The target was a cyclophilin-like fold protein from the Terrabacteria group.

Target sequence: MTTPIQIRIGDTVINGSLNDTAPAQALLSRLPLTLNFEDLNGEEKIGHLDQELPMTGMPASDDPFPGDIGYYAPWGNVVFYYGDVSRYDGIARIGTLEQTAPIQRHDGDFSATIQRAN

Starting nanobody, numbered sequentially along the chain: QVKLEESGGGSVQTGGSLRLTCAASGRSISEYPMGWFRQAPGKEREFVSGISKAGLYAGYADSVKGRFTISRDNAKNTVDLQMNSLKPEDTAIYYCAAADRPGRGKEPSSYDYWGQGTQVTVSS

Here is the predicted structure of the unmutated complex.
């Protein structure tokens, strides 16, 4: 089961979904959320959460693909993956984006609102 | 600036236990992911354990899983490392570290503030 979401960055809206994992469900319960994102290594955009998500039932490590939405538990960040990222302990894949180009083309830091779709 | 100070090191025999404490001052550690690293003579500093800001996630190097437990007490401004079933291979200087920037991984370069270290010696 997945839950449709939208990510709004200024005038741009990106469709996606969150899955039924524990961290994804905890994040869903907190929507709508506005987070500040910054680029890490030209591979991902990371958004800083104030409250950590549970990692119950998640694998010890994961190897995300471009288009995945992740949660990096050691630092407590929501992640939009658009490049190649190696396997790391503490990555949870919690959802997907329908498009990566609108995420990738942002220069500098940006604010995004994550909300349920309808 | 946050200052970190380790204590609790010492000498024990194989199979023994020690509890290390990292006491922070200057700032609350509630804002920082924290870690423990160690450095044996002639070797590079290596990751031992890390803990997220609220403590909901703790990670361990494979060599210490099941033997070591990291914990934090943000009200007391401390991070502890309980070390059980110690082996001679655990002999090292142990360092507490705090991360103040976004990052990933287990590298020392992901951490911004460091203690001076405490010696742990495990004899046969």
């Amino acid at each position: 089961m997945t839950t449709p979401i939208q990510i709004r960055i200024g005038d741009t809206v990106i469709n996606g979904s969150l899955n039924d994992t524990a961290p994804a469900q905890a994040l869903l319960s907190r929507l709508p959320l506005t987070l500040n994102f910054e680029d890490l290594n030209g591979e991902e955009k990371i958004g800083h959460l104030d409250q950590e998500l549970p990692m119950t039932g998640m694998p010890a490590s994961d190897d995300p693909f471009p288009g995945d939405i992740g949660y990096y538990a050691p630092w407590g960040n929501v992640v939009f993956y658009y490049g190649d990222v190696s396997r790391y302990d503490g990555i949870a894949r919690i959802g997907t984006l329908e498009q990566t180009a609108p995420i990738q083309r942002h220069d500098g830091d940006f604010s995004a609102t994550i909300q349920r779709a309808n | 600036q946050v200052k970190l100070e380790e204590s609790g090191g010492g000498s024990v025999q194989t199979g023994g236990s020690l509890r290390l404490t990292c006491a922070a001052s200057g700032r609350s550690i509630s804002e920082y992911p924290m870690g423990w690293f160690r450095q044996a003579p002639g070797k590079e500093r290596e990751f031992v354990s890390g803990i997220s800001k609220a403590g909901l996630y703790a990670g361990y190097a494979d060599s210490v899983k099941g033997r070591f437990t990291i914990s934090r007490d943000n009200a007391k401004n401390t991070v502890d490392l309980q070390m059980n079933s110690l082996k001679p291979e655990d002999t090292a200087i142990y360092y507490c570290a705090a991360a103040d920037r976004p990052g990933r991984g287990k590298e020392p370069s992901s951490y911004d503030y460091w203690g001076q270290g405490t010696q742990v010696t495990v004899s046969s």

Every structure and binding outcome here was computed rather than measured.

## Round 1: positions 57 and 105

Engineered together into the starting nanobody, the mutations Y to S at position 57 and G to Y at position 105 greatly loosened predicted binding. The binder's Y57, in CDR2, had rested against target residues A73, P74 and G90, while its G105, in CDR3, had made a backbone hydrogen bond to the target's Y72.

The variant could not be placed reliably on the target. Serine may have given up a useful aromatic surface, or tyrosine may have crowded a close backbone approach, but the two effects could not be separated. The starting design remained the current lead.

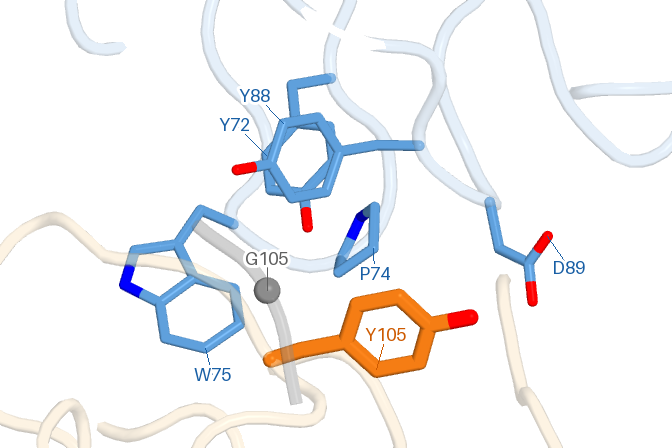
G to Y at position 105, overlaid on the earlier pose near target Y72, W75 and Y88, with the old side chain gray, the new one orange and target residues blue. The close-ups each come from a single predicted structure, whose polar contacts are dashed; the text goes by what most predictions agree on, which may be fewer bonds.

## Round 2: position 106

Next came K to R at position 106, and its predicted binding was far stronger than that of the current lead. This CDR3 lysine had lain against the target's D89 and formed a salt bridge with it, and arginine did the same.

The contacts alone therefore did not explain the gain. Arginine's flat guanidinium group can meet a carboxylate with paired hydrogen bonds, so a better fit to the same partner was one possibility. The mutation was carried forward.

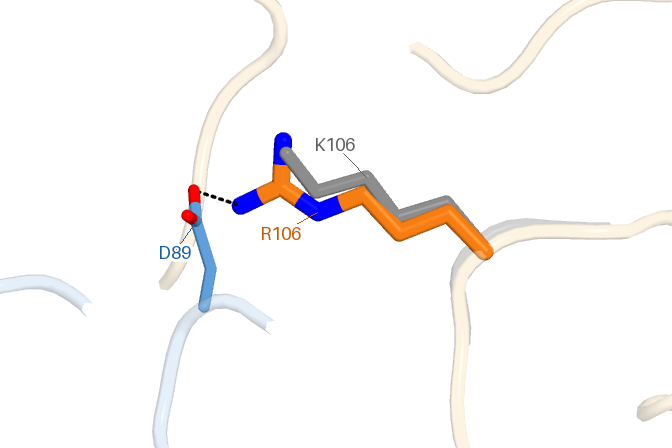
K to R at position 106, beside target D89.

## Round 3: position 52

Bearing S to Y at position 52, the nanobody was predicted to bind much less strongly. The binder's S52, in CDR2, had hydrogen-bonded to the target's E52, which happens to share its number, and had nestled against the target's P74.

With tyrosine, no dependable binding pose emerged. Both side chains carry a hydroxyl, but tyrosine holds it at the far end of a ring that probably did not fit. The current lead kept its serine.

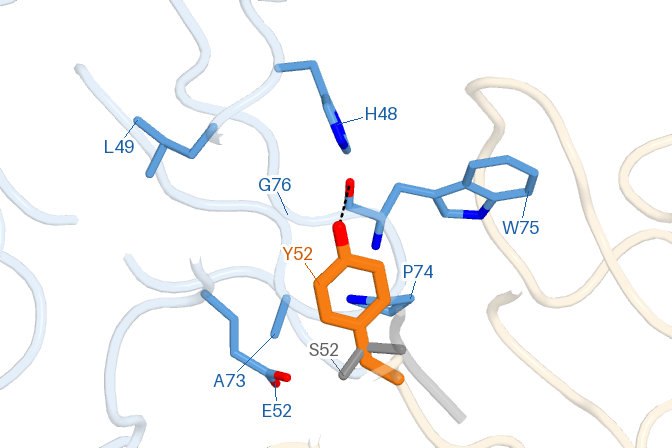
S to Y at position 52, among target E52, P74 and W75.

## Round 4: position 54

The bottom line on A to S at position 54 was much poorer predicted binding. This CDR2 alanine had touched the target's E52 and hydrogen-bonded to it through the backbone.

Serine added only a hydroxyl, yet the model of the complex became uncertain. Perhaps the loop had no room for it, or a polar group was buried without a suitable partner. The mutation was dropped.

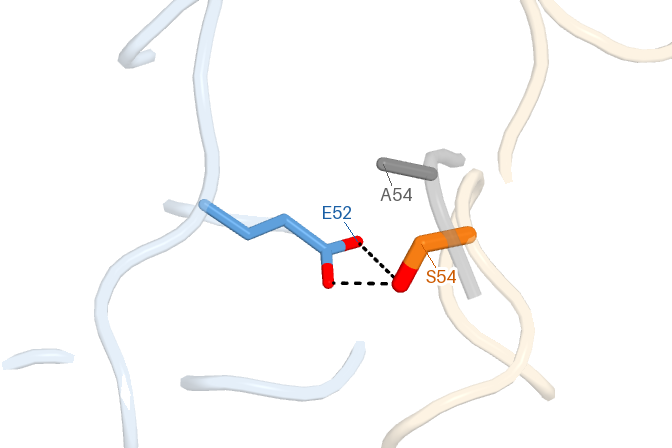
A to S at position 54, beside target E52.

## Round 5: positions 56, 101 and 102

Together, L to A at position 56, R to K at position 101 and P to I at position 102 made the nanobody a far worse binder in the predictions. In the current lead, L56 had leaned on the target's E52 and offered it a backbone hydrogen bond. In CDR3, the backbone of R101 had bonded to target W75, and P102 had sat against target E38 and I46.

No trustworthy pose remained, and this round alone could not assign the loss to any one mutation. None was kept.

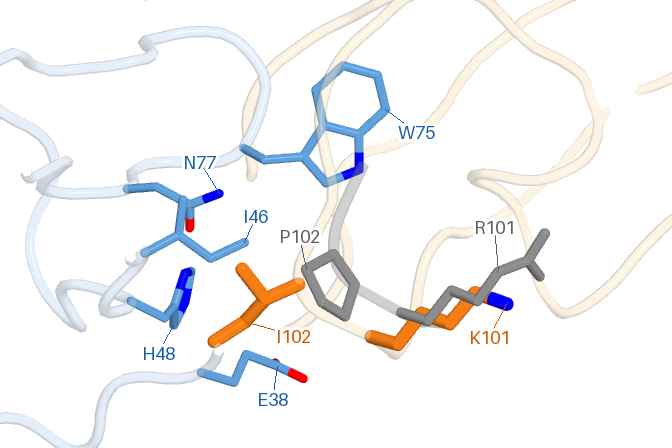
P to I at position 102 and R to K at position 101, near target E38, I46 and W75.

## Round 6: position 52

In this binder, S to F at position 52 sharply reduced predicted binding and left its placement on the target unresolved. Phenylalanine had no hydroxyl to replace serine's hydrogen bond to target E52, and it brought a large ring to the spot beside target P74.

Since tyrosine had also fared badly despite its hydroxyl, bulk looked like the shared problem. Serine stayed.

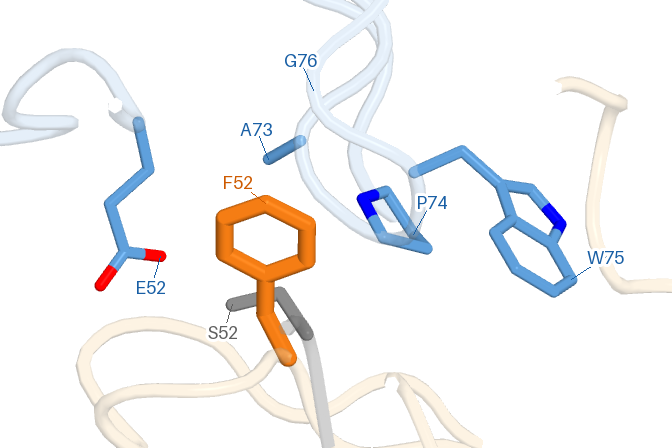
S to F at position 52, among target E52, P74 and W75.

## Round 7: position 56

Introduced alone into the current lead, L to A at position 56 greatly loosened predicted binding, with no convincing pose. Alanine could in principle still make the backbone hydrogen bond to target E52, so the likelier loss was leucine's side-chain contact with that glutamate, for which a methyl group offered little in return.

This mutation could have been enough to sink round 5, leaving its two companions unjudged. It was set aside.

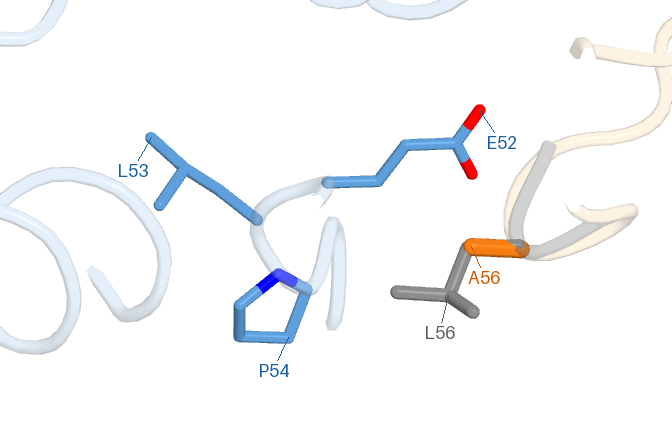
L to A at position 56, near target E52, L53 and P54.

## Round 8: position 110

For the variant with S to E at position 110, predicted binding was weaker than that of the current lead. The CDR3 serine had touched the target's W75, whereas glutamate found no lasting partner.

Other contacts shifted too. The binder gained hydrogen bonds from Y57 to the backbone of target G90 and from the R104 backbone to target Y72, plus a salt bridge from K65 to target D89. However, its R104 lost contact with target L40 and V85, and its G105 lost the bond to target Y72. The longer, charged side chain may have unsettled CDR3, and it was not retained.

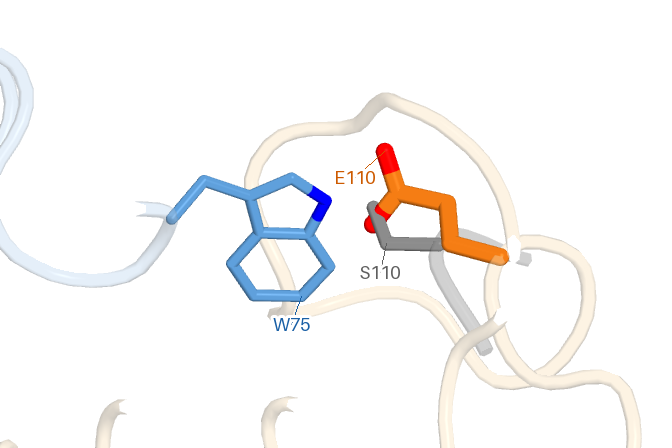
S to E at position 110, beside target W75.

## Round 9: positions 54, 56 and 103

Bearing A to G at position 54, L to S at position 56 and G to T at position 103, the nanobody was predicted to bind more strongly. Its S56 kept leucine's contact and backbone bond with target E52 and added a side-chain hydrogen bond. G54 gave up alanine's packing against that glutamate but held its backbone bond. In CDR3, T103 only grazed target L40, Y72 and W75, as glycine had.

Elsewhere, the binder's R101 lost its backbone bond to target W75, S110 lost contact with that tryptophan, and P102 came away from target E38. A hydroxyl suits a carboxylate, so the new bond plausibly outweighed these losses, although this round did not isolate it. All three mutations entered the current lead.

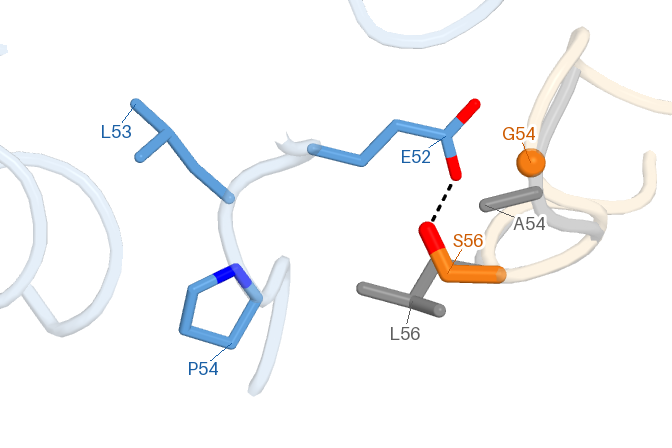
L to S at position 56 and A to G at position 54, near target E52, L53 and P54.

## Round 10: position 56

The verdict on S to I at position 56 was far poorer predicted binding. Isoleucine preserved the backbone bond and the packing against target E52, but could not supply the side-chain hydrogen bond. New packing and a hydrogen bond between the binder's K53 and target H48 did not compensate.

This supported a role for serine's hydroxyl, though isoleucine's branching close to the backbone may also have strained the loop. The current lead kept S56.

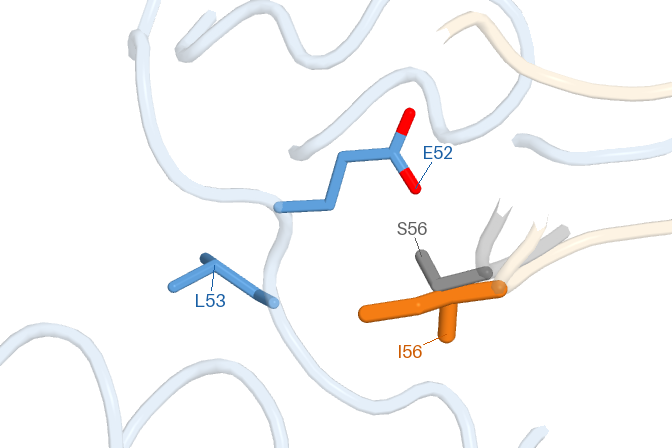
S to I at position 56, near target E52 and L53.

## Round 11: positions 102 and 103

Taken together, P to I at position 102 and T to G at position 103 made the nanobody bind better in the predictions. Proline had lain against target I46 and W75, while isoleucine met target E38 instead. The restored G103 only brushed the target.

Around them, the binder's K53 gained a hydrogen bond to the backbone of target L49, its D100 backbone bonded to target W75, and its R101 settled against target H48. Its R104 lost packing against target E44. Removing a rigid proline and a branched threonine may have let CDR3 seat itself more comfortably, but neither mutation could be credited alone. Both were carried forward.

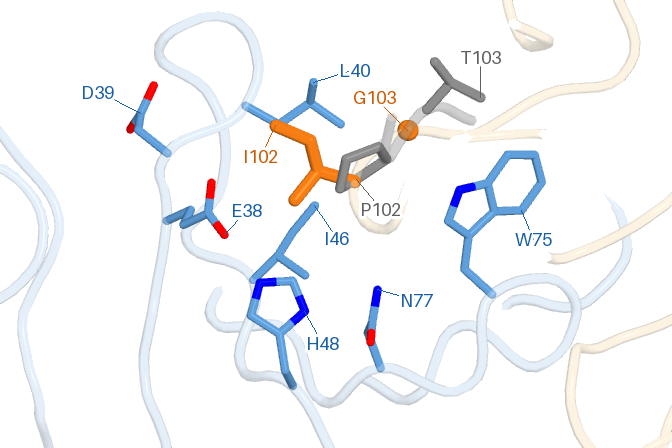
P to I at position 102 and T to G at position 103, near target E38, L40, I46 and W75.

## Round 12: positions 51 and 103

In this binder, I to H at position 51 with G to Y at position 103 greatly reduced predicted binding. Neither original residue had made much contact: I51, in CDR2, had skimmed target P74, and G103 had skimmed target L40, I46, Y72 and W75.

The variant had no reliable pose to explain the result. Histidine might have disturbed the support for CDR2, or tyrosine the shape of CDR3. The pair was discarded.

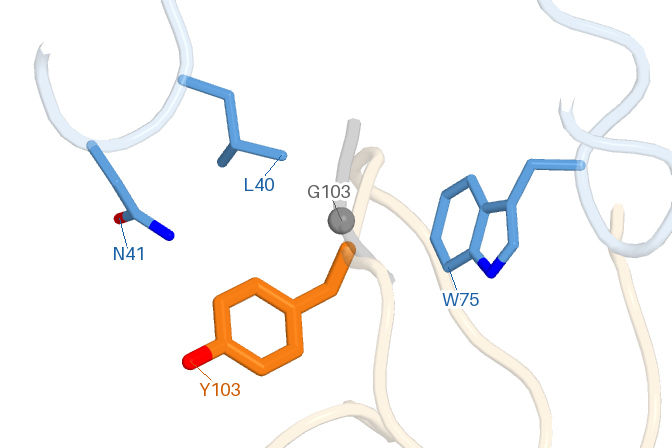
G to Y at position 103, near target L40, N41 and W75.

## Round 13: positions 33, 52 and 99

Built into the current lead, P to L at position 33, S to R at position 52 and A to L at position 99 severely loosened predicted binding. The binder's P33, in CDR1, and A99, in CDR3, had both pressed against target W75, while its S52 had engaged target E52 and P74.

Each replacement was larger, so crowding was a reasonable guess, though the complex was too uncertain to show it. The current lead stood.

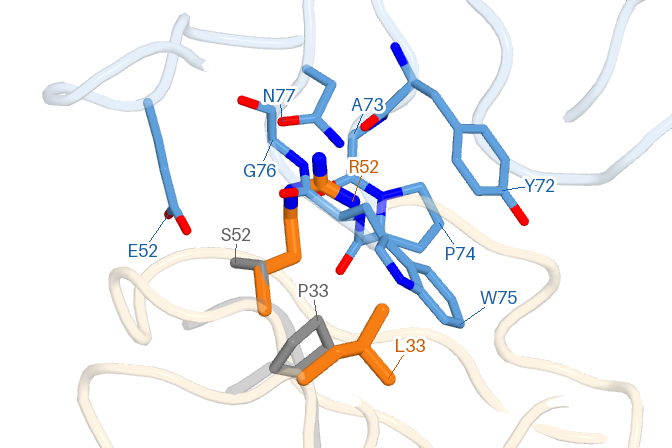
S to R at position 52 and P to L at position 33, overlaid on the earlier pose near target E52, P74 and W75.

## Round 14: positions 55 and 57

The next variant combined G to L at position 55 with Y to G at position 57, and its predicted binding was far weaker than that of the current lead. The binder's G55 had scarcely reached target E52, whereas its Y57 had covered target A73, P74 and G90.

No clear pose survived. As in round 1, losing the ring was a suspect, but leucine could equally have distorted the CDR2 turn. Neither mutation was kept.

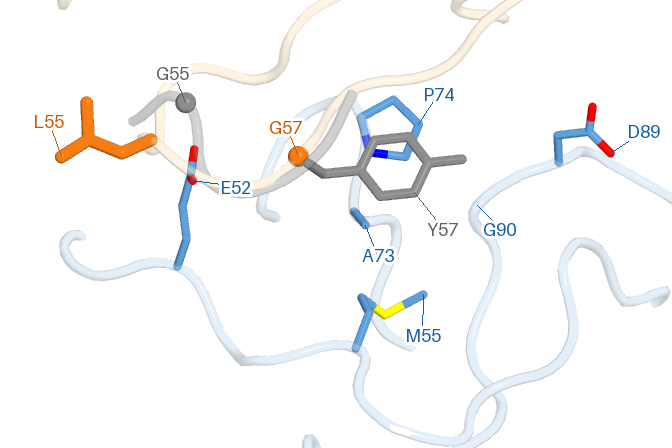
Y to G at position 57 and G to L at position 55, overlaid on the earlier pose near target E52, A73, P74 and G90.

## Round 15: position 52

Bearing only S to R at position 52, the current lead was predicted to bind much less strongly and lost its well-defined pose. Arginine might seem a natural partner for the target's E52, but serine had already reached that glutamate from a snug spot beside target P74.

As with the two aromatic replacements, size probably mattered most. This mutation alone could have accounted for round 13, and it was dropped.

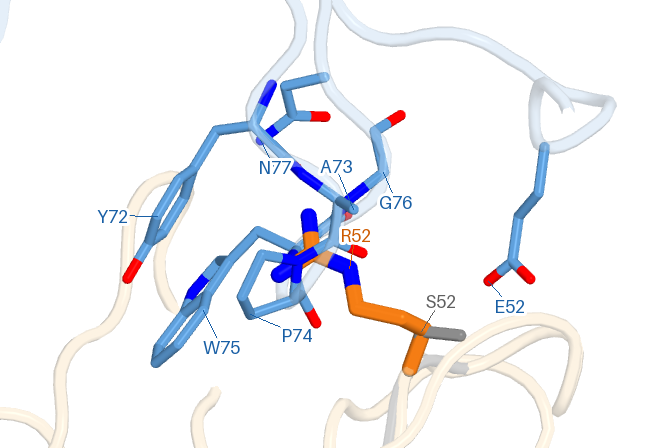
S to R at position 52, overlaid on the earlier pose near target E52, P74 and W75.

## Round 16: position 103

The bottom line on G to Y at position 103, by itself, was far poorer predicted binding. Despite its size, tyrosine only grazed target Y72 and W75. The binder's I102 gained contact with target H48, but the interactions that its K53, D100 and R101 had acquired in round 11 all vanished.

Threonine had been tolerated here in an earlier lead, so the ring's bulk may have displaced the loop. That could also have been enough to explain round 12. Glycine stayed.

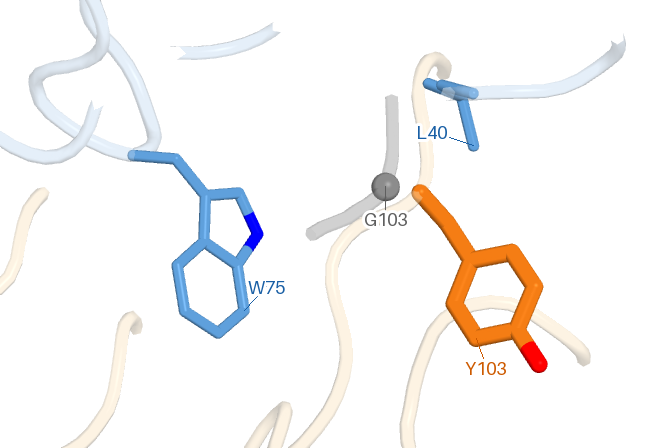
G to Y at position 103, near target L40 and W75.

## The design and its target

The best design overall came from round 11, with a confidently modelled interface and far better predicted binding than the start. It carried A to G at position 54, L to S at position 56, P to I at position 102 and K to R at position 106.

Final sequence: QVKLEESGGGSVQTGGSLRLTCAASGRSISEYPMGWFRQAPGKEREFVSGISKGGSYAGYADSVKGRFTISRDNAKNTVDLQMNSLKPEDTAIYYCAAADRIGRGREPSSYDYWGQGTQVTVSS

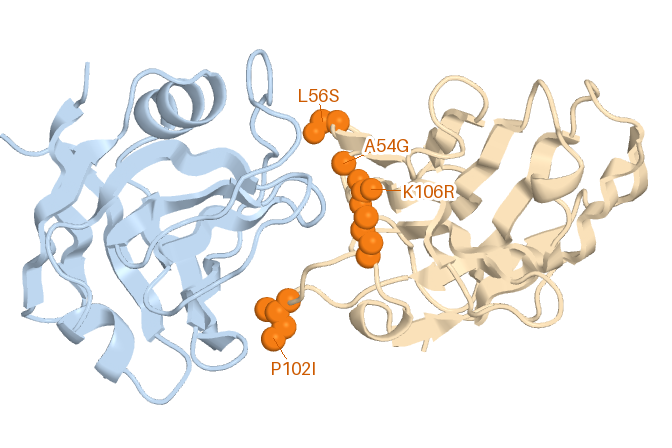
The whole final complex, with the target pale blue, the binder pale orange and side chains that differ from the start as orange spheres.

So what did this target want? The predictions favored small CDR2 residues around the target's E52, with hydroxyls from S52 and S56 and backbone hydrogen bonds from K53, G54 and S56. The binder's aromatic Y57 covered target A73, P74 and G90, while its P33, A99 and Y111 gave target W75 a largely nonpolar seat, although none of these four was tested alone.

In CDR3, the predictions favored arginine over lysine at position 106, opposite target D89, and isoleucine followed by glycine at positions 102 and 103. The binder's R104, never mutated, formed salt bridges with target E43 and E44 and lay against target L40, Y72, V85 and Y88, while the neighboring G105 bonded to that same Y72 through its backbone.

The predictions disfavored bulk at binder position 52, serine at 54, alanine or isoleucine at 56, tyrosine at 103 and glutamate at 110. Overall, they favored compact residues where the loops approached the target closely, and long, positively charged ones where CDR3 reached for its acidic side chains.